# Designing a minibinder for an addiction module antidote protein

The target is an addiction module antidote protein from Gammaproteobacteria.

Target sequence: MQSPEEVASYLNEALEDGDEALLLVALRRVAKNYPGGIRGLSNDLEMNRSSLNNALAPGGNPTIKTLRKIVDQLGYEIQLVPKQRNDHAEIT

Starting binder: RRYTFRLPKPSALAKGKRGDSDADAIEVTATASELISIYEQLSRFFRSLRELVRSSGASRPLRRLVLRAEIYMLDGLEDALARVAADAAQ

Modelled complex:
């Protein structure tokens, strides 16, 4: 993983794919580079380590709340962009 | 000393598949040092390929295919490396 912009582009491309398993594996790879790895991330989230591993497994199905917590801790934000708009995507 | 692990077949990657089934995966045997070398080489290859397809204006389907291949291949190799590290610690 490289710069935050490169990581965000990486995750957004996975999201655009529409394959939830791909997104979870992509997040898992990002999480492996978090300080202390998956263990460090689970500690900082105050999550059960098995719960975090299950959420990011290829067959995982995390709740929206869980997904938000993970993404926020990794330093990113989820935004909705209107389909077929090209010039006015909201960015924060 | 030698580790057997599975990687997605090229045909599976071309279809955007992870290679979870025996039909979609190839079995590879390598030493720890060979596995580390394979991982480093493929990491550099996929990073370069992703950058190439972005800079060349490749179509979105092609960029997605490259991204899928990178994610599935490297995640699998990272799991194999974790097994090697666990064995060495035992």
């Amino acid at each position: 993983m490289q710069s935050p912009e490169e990581v965000a582009s990486y995750l957004n491309e996975a999201l655009e794919d529409g394959d939830e398993a791909l997104l979870l594996v992509a997040l898992r790879r990002v999480a492996k580079n978090y300080p202390g790895g998956i263990r460090g991330l689970s500690n900082d989230l105050e999550m059960n380590r098995s719960s975090l591993n299950n959420a990011l497994a290829p067959g995982g199905n995390p709740t929206i709340k869980t997904l938000r917590k993970i993404v926020d801790q990794l330093g990113y934000e989820i935004q909705l962009v209107p389909k077929q708009r090209n010039d006015h995507a909201e960015i924060t | 000393r030698r580790y057997t692990f599975r990687l997605p077949k090229p045909s599976a990657l071309a279809k955007g598949k992870r290679g979870d089934s025996d039909a979609d995966a190839i079995e590879v045997t390598a030493t720890a040092s060979e596995l580390i070398s394979i991982y480093e080489q493929l990491s550099r290859f996929f990073r370069s390929l992703r950058e190439l397809v972005r800079s060349s204006g490749a179509s979105r389907p092609l960029r997605r295919l490259v991204l899928r291949a990178e994610i599935y291949m490297l995640d699998g190799l990272e799991d194999a490396l974790a097994r090697v590290a666990a064995d060495a610690a035992q």

Every structure and binding outcome here is a prediction of the interface, untested by experiment.

## Round 1: R47->N, I71->E, E78->D

What do these three swaps do to the starting binder?

Result: They are predicted to impair binding, so the starting design remains the parent. The variant cannot be placed reliably. The binder's I71, on helix 3, lies against target Y10, L22, V25 and A26, and burying a charge there is probably costly. The swaps also alter R47, which touches target Q2, and E78, which pairs with target R29 and K32.

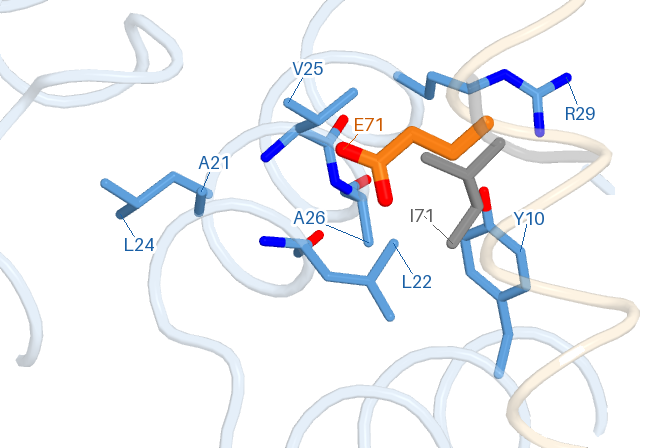
I71->E overlaid on the parent's pose near target Y10, L22, V25 and A26, with the old side chain gray, the new one orange and target residues blue. In every panel, a dashed line is a polar contact in that particular model; the discussion ignores those that don't recur across predictions.

## Round 2: R50->M, R54->S

What happens when helix 2 gives up two arginines?

Result: Computed binding is about unchanged, and the parent stays. Serine loses R54's hydrogen bond to target S9 and salt bridge to E13, while position 50 makes no lasting contact either way. These polar links appear dispensable here.

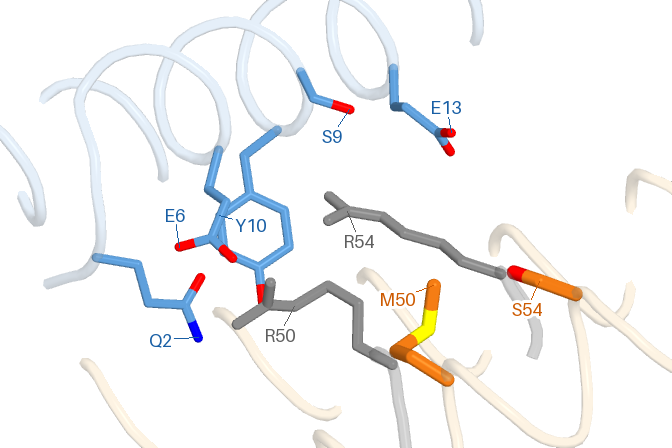
R54->S and R50->M near target S9 and E13.

## Round 3: L74->E, E78->R

How does rearranging charge on helix 3 fare?

Result: The variant ranks worse and is dropped. Its position on the target is uncertain. In the parent, L74 rests against target R29, and E78 forms salt bridges with R29 and K32. An arginine at 78 would face like charges, a plausible cost, though L74->E may contribute.

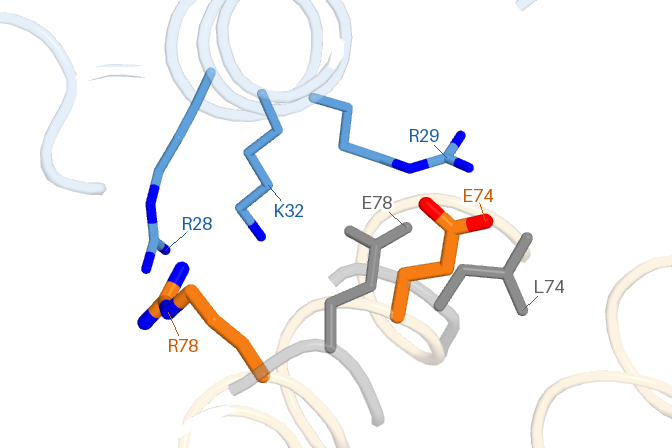
E78->R and L74->E overlaid on the parent's pose near target R29 and K32.

## Round 4: R64->Y, D79->E

What comes of a ring at 64 and a longer acid at 79?

Result: Computed binding goes down, and neither swap is kept. No dependable pose emerges. Tyrosine removes a positive charge beside target E16 and D17, which R64 only grazes. Glutamate keeps D79's charge but may misalign its salt bridges to target R28 and K32.

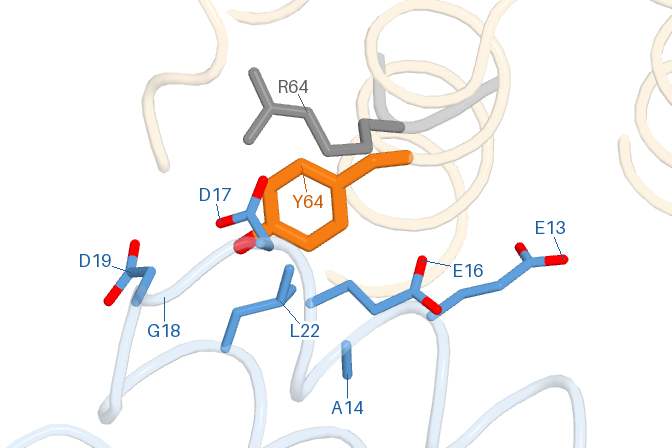
R64->Y overlaid on the parent's pose near target E16 and D17.

## Round 5: K15->A, L67->F, I71->V

What if 67 grows, 71 shrinks and 15 loses its charge?

Result: The design is predicted to bind better and becomes the parent. F67 keeps leucine's contacts with target Y10, E13 and A14 and also reaches L22. V71 holds target Y10, L22 and V25 but lets go of A26, and binder R64 gains a hydrogen bond to the backbone of target D17. With position 15 making no steady contact, a better nonpolar fit is a reasonable guess.

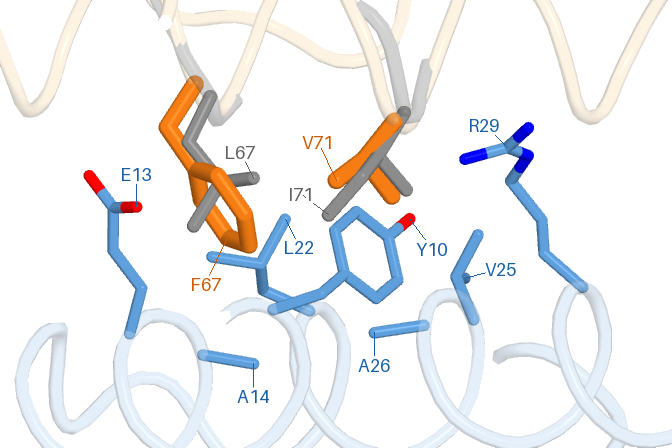
I71->V and L67->F against target Y10, A14, L22 and V25.

## Round 6: R18->K, R60->N, E78->R

How do these three polar swaps compare with the new parent?

Result: Computed binding goes down sharply, and the parent stands. The binding arrangement is unresolved. Arginine again replaces the acid facing target R29 and K32, making repulsion a suspect. However, the swaps also alter loop residue R18, which lies on target P58, and R60, which brushes target E16.

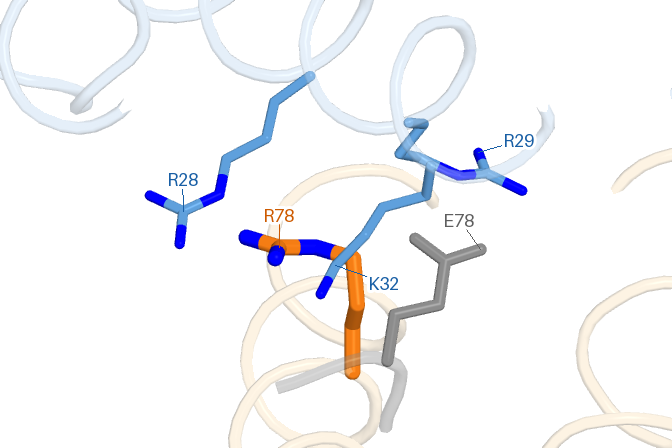
E78->R beside target R28, R29 and K32.

## Round 7: R64->K, F67->Y

What do two conservative swaps on helix 3 do?

Result: They are predicted to weaken binding and are discarded. K64 still touches target D17 but lacks arginine's salt bridge and backbone hydrogen bond. Y67 keeps phenylalanine's contacts and adds a hydrogen bond to the backbone of target Y10. That gain may not repay the losses at D17.

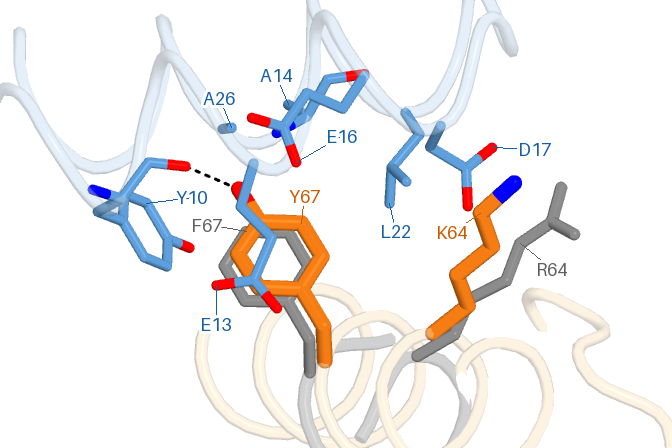
F67->Y and R64->K near target Y10, A14, D17 and L22.

## Round 8: R47->Q, Y72->R, E78->I

What follows from changing 47, 72 and 78 together?

Result: The variant ranks far worse, leaving the parent in place. R72 loses tyrosine's contact with target L22, and I78 only skims target R29 and N33. Binder D75 and D79 also lose salt bridges to target K32 and R28, respectively. New hydrogen bonds, from Q47 to target E6 and binder Y39 to target R29, evidently do not compensate.

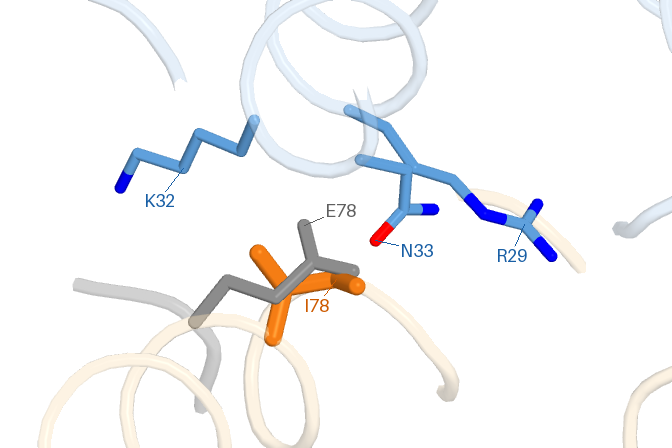
E78->I near target R29, K32 and N33.

## Round 9: R54->N, L74->D, D75->P

How does the binder respond to asparagine at 54, aspartate at 74 and proline at 75?

Result: It is predicted to bind much worse, and the swaps are dropped. No trustworthy pose is found. D75 normally lies against target V25 and R29 and pairs with R28 and K32. Proline removes that charge and could distort helix 3, while L74's nonpolar contact with R29 is changed at the same time.

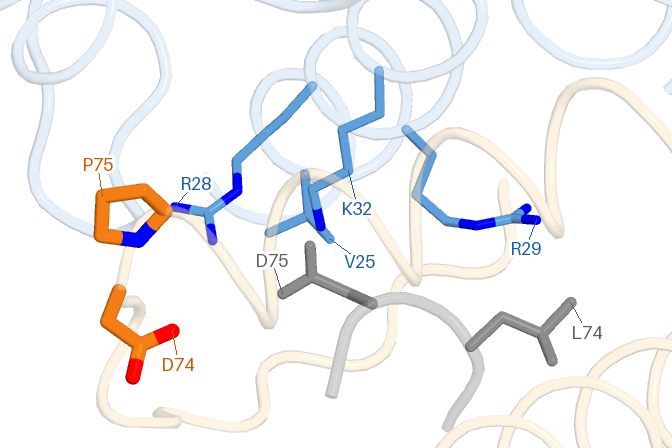
D75->P and L74->D overlaid on the parent's pose near target V25, R28, R29 and K32.

## Round 10: V71->L, Y72->F, L74->Y

What happens when hydrophobic side chains are reshaped at 71, 72 and 74?

Result: Computed binding falls a long way, so the parent is retained. The variant has no clear placement. The parent's V71 and Y72 meet target L22, and L74 meets R29. Larger side chains at 71 and 74 might crowd the interface, but this cannot be confirmed.

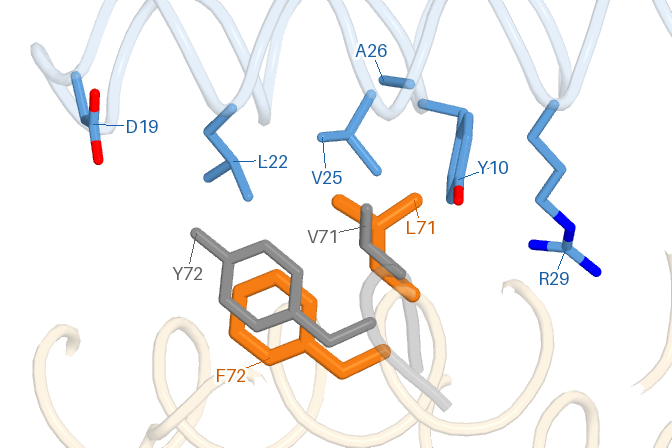
V71->L and Y72->F near target Y10, L22 and V25.

## Round 11: R47->S, E78->D

What is the effect of shortening 47 and 78?

Result: The pair is predicted to impair binding and is not kept. D78 still pairs with target R29 but touches K32 without a salt bridge, and binder D75 loses its bridge to K32 too. S47 gives up only faint contacts with target Q2 and E6, suggesting that glutamate's reach at 78 matters.

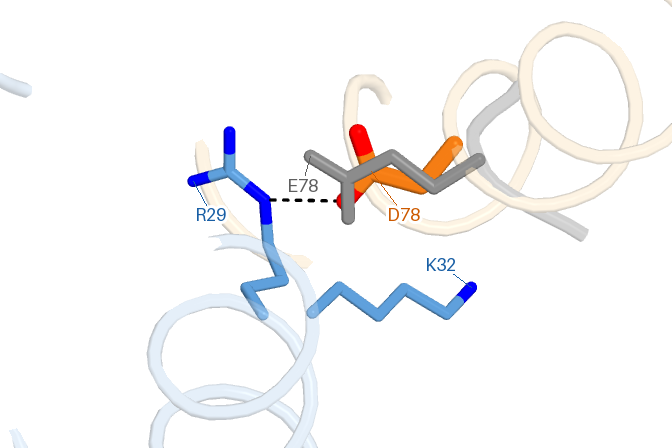
E78->D beside target R29 and K32.

## Round 12: R68->L, E70->K, D75->E

How does this set of helix 3 swaps fare?

Result: It ranks much worse, and the parent stays. The binder shifts on the target. L68 keeps contact with target L22 but loses the salt bridges to D17 and D19, and binder R64 loses its bonds to D17. E75, despite its charge, holds none of aspartate's contacts, while position 70 remains marginal. Anchoring seems to suffer at both charged patches.

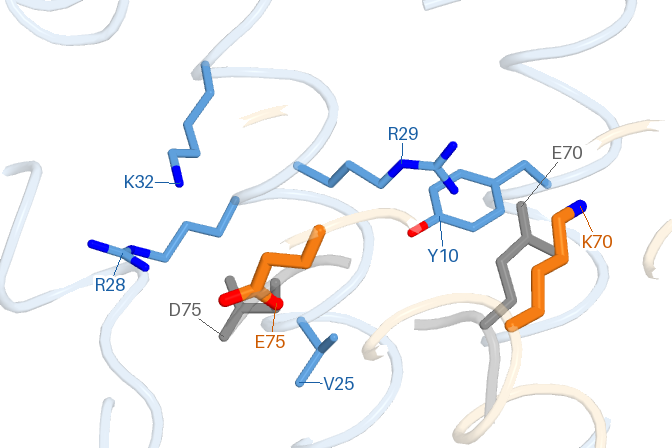
D75->E and E70->K near target Y10, R28, R29 and K32.

## Round 13: L7->I, F67->L

What if 67 returns to leucine alongside a swap in strand 1?

Result: Computed binding goes up, making this the parent. L67 touches the same target residues as phenylalanine, and I7 has no steady contact. Binder V71 gains target A26, R64 moves its backbone hydrogen bond from target D17 to E13, and R68 loses its bridge to D17. These mixed changes do not clearly explain the gain.

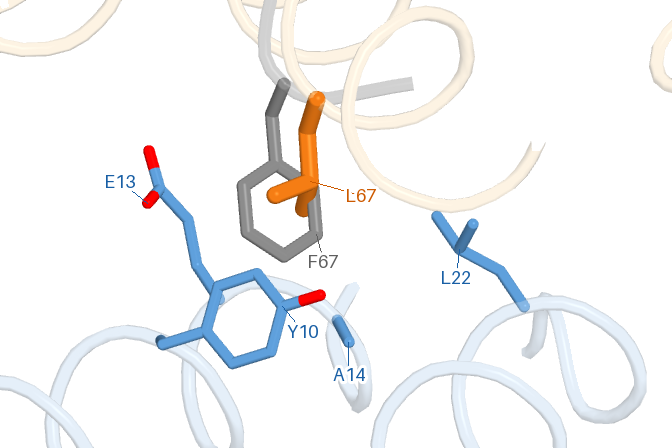
F67->L against target Y10, E13, A14 and L22.

## Round 14: A25->S, I36->P, L67->F

What does phenylalanine at 67 do with swaps in strand 2 and helix 2?

Result: The combination is predicted to weaken binding greatly and is set aside. Its pose is unreliable. The binder's A25 and I36 have no steady target contact, and F67 has fitted before, so the contacts offer no explanation. An effect on the binder's own fold is possible.

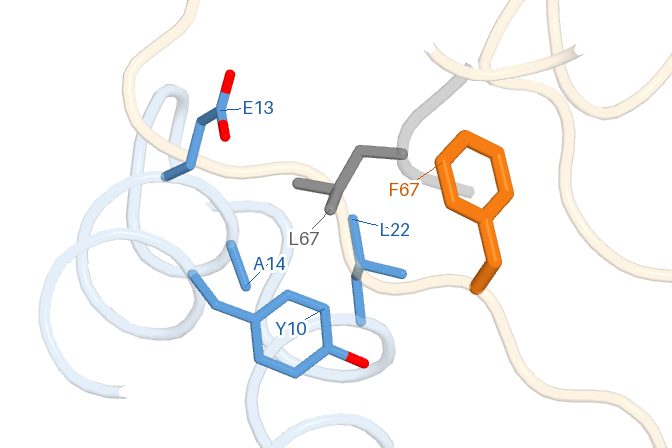
L67->F overlaid on the parent's pose near target Y10, E13, A14 and L22.

## Round 15: L42->I, V71->N, L74->F

What comes of isoleucine at 42, a polar 71 and an aromatic 74?

Result: The design is predicted to bind far worse, and the parent holds. Where it sits is uncertain. Asparagine would put an amide against target Y10, L22, V25 and A26, with few hydrogen-bond partners. The ring at 74, beside target R29, may also fit poorly. L42 makes no lasting target contact.

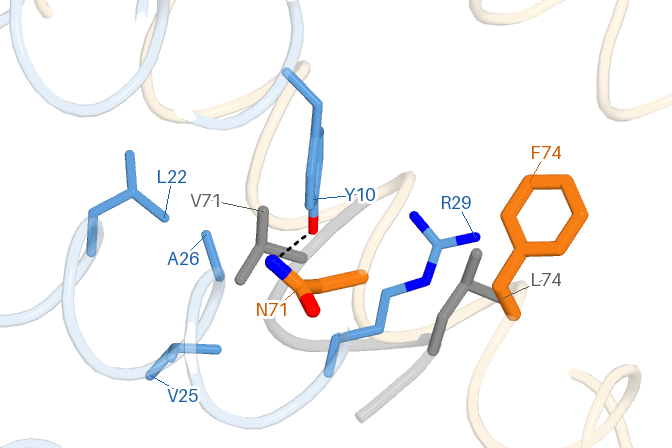
V71->N and L74->F near target Y10, L22, V25 and R29.

## Round 16: R54->F, R68->Q, L74->M

How does replacing two arginines and a leucine turn out?

Result: Computed binding drops steeply, and nothing is carried forward. F54 loses the parent's polar links to target S9 and E13, though losing them in round 2 was tolerated. Q68 and M74 still touch target L22 and R29, respectively, but binder L67 slips off L22 and Y72 off V25. Looser packing and less positive charge near the target's acids may both contribute.

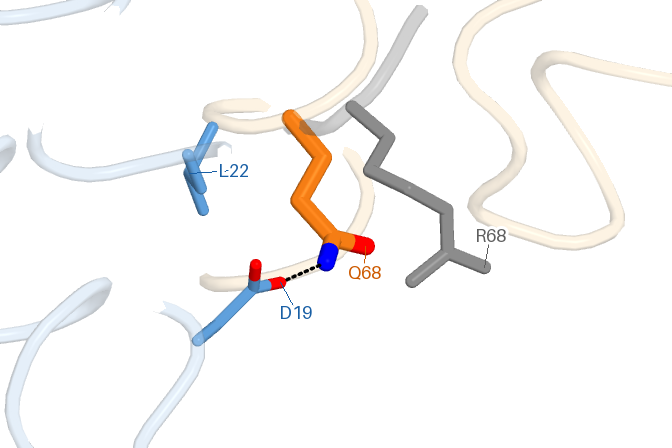
R68->Q beside target D19 and L22.

## Round 17: I36->P, E51->S, L67->F

What happens when proline at 36 and phenylalanine at 67 come with serine at 51?

Result: This is predicted to improve binding and becomes the parent. F67 keeps leucine's contacts, while P36 and S51 make no steady ones. Binder R64's backbone hydrogen bond returns to target D17, R68 regains its bridge to D17, and R50 meets target E13. Round 14 differs only in carrying A25->S instead of E51->S, so the contrast lies with one or both of those swaps.

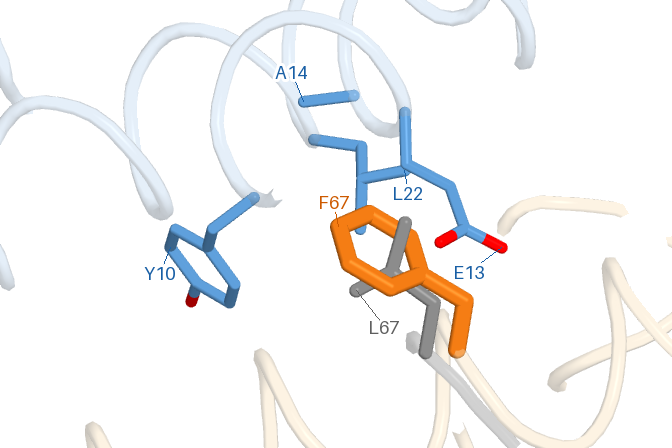
L67->F against target Y10, E13, A14 and L22.

## Round 18: D75->Q, E78->K

What if one helix 3 acid turns neutral and another positive?

Result: The variant ranks far worse and is discarded. It cannot be positioned with confidence. D75 pairs with target R28 and K32, and E78 with R29 and K32. The swaps probably replace that attraction with repulsion.

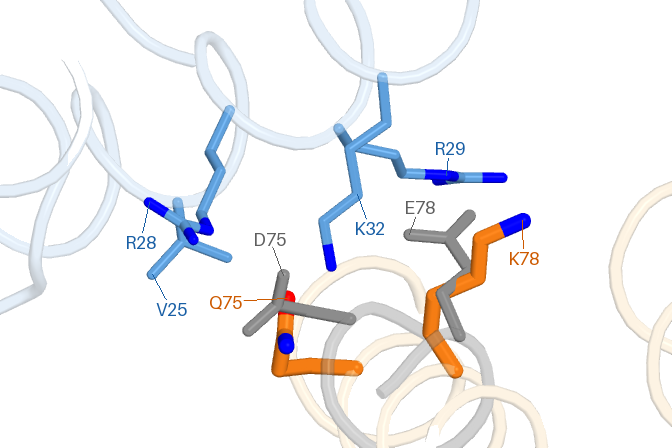
D75->Q and E78->K near target R28, R29 and K32.

## What the predictions favor

The best design comes from round 17 and ranks far better than the start, carrying L7->I, K15->A, I36->P, E51->S, L67->F and I71->V.

Final binder: RRYTFRIPKPSALAAGKRGDSDADAIEVTATASELPSIYEQLSRFFRSLRSLVRSSGASRPLRRLVFRAEVYMLDGLEDALARVAADAAQ

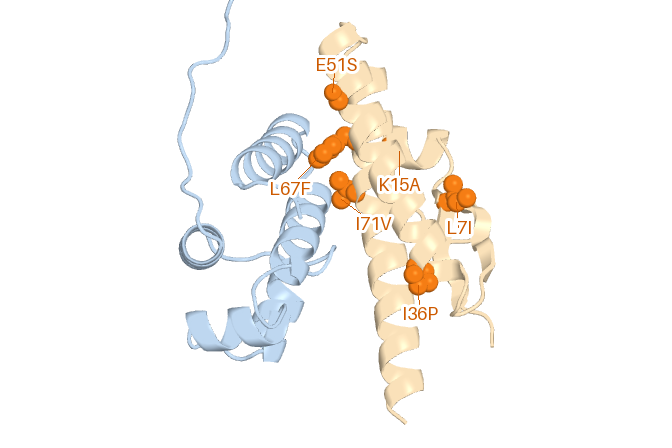
The final complex, with the target pale blue, the binder pale orange and side chains that differ from the start as orange spheres.

The predictions favor a helix with a nonpolar middle and oppositely charged ends, though grouped swaps leave individual contributions uncertain. In the middle, binder position 67 suits phenylalanine or leucine against target Y10, E13, A14 and L22. A compact valine at 71 covers target Y10, L22, V25 and A26, flanked by binder Y72 and L74.

At one end, binder R64 and R68 engage target D17. At the other, binder D75, E78 and D79 meet target R28, R29 and K32. Length seems to matter along with charge, since every variant altering one of these acids ranks worse, even those substituting another acid.

The predictions argue against polar side chains at 71, rings or acids at 74, proline at 75, positive charge at 78, and giving up the arginines at 64 and 68.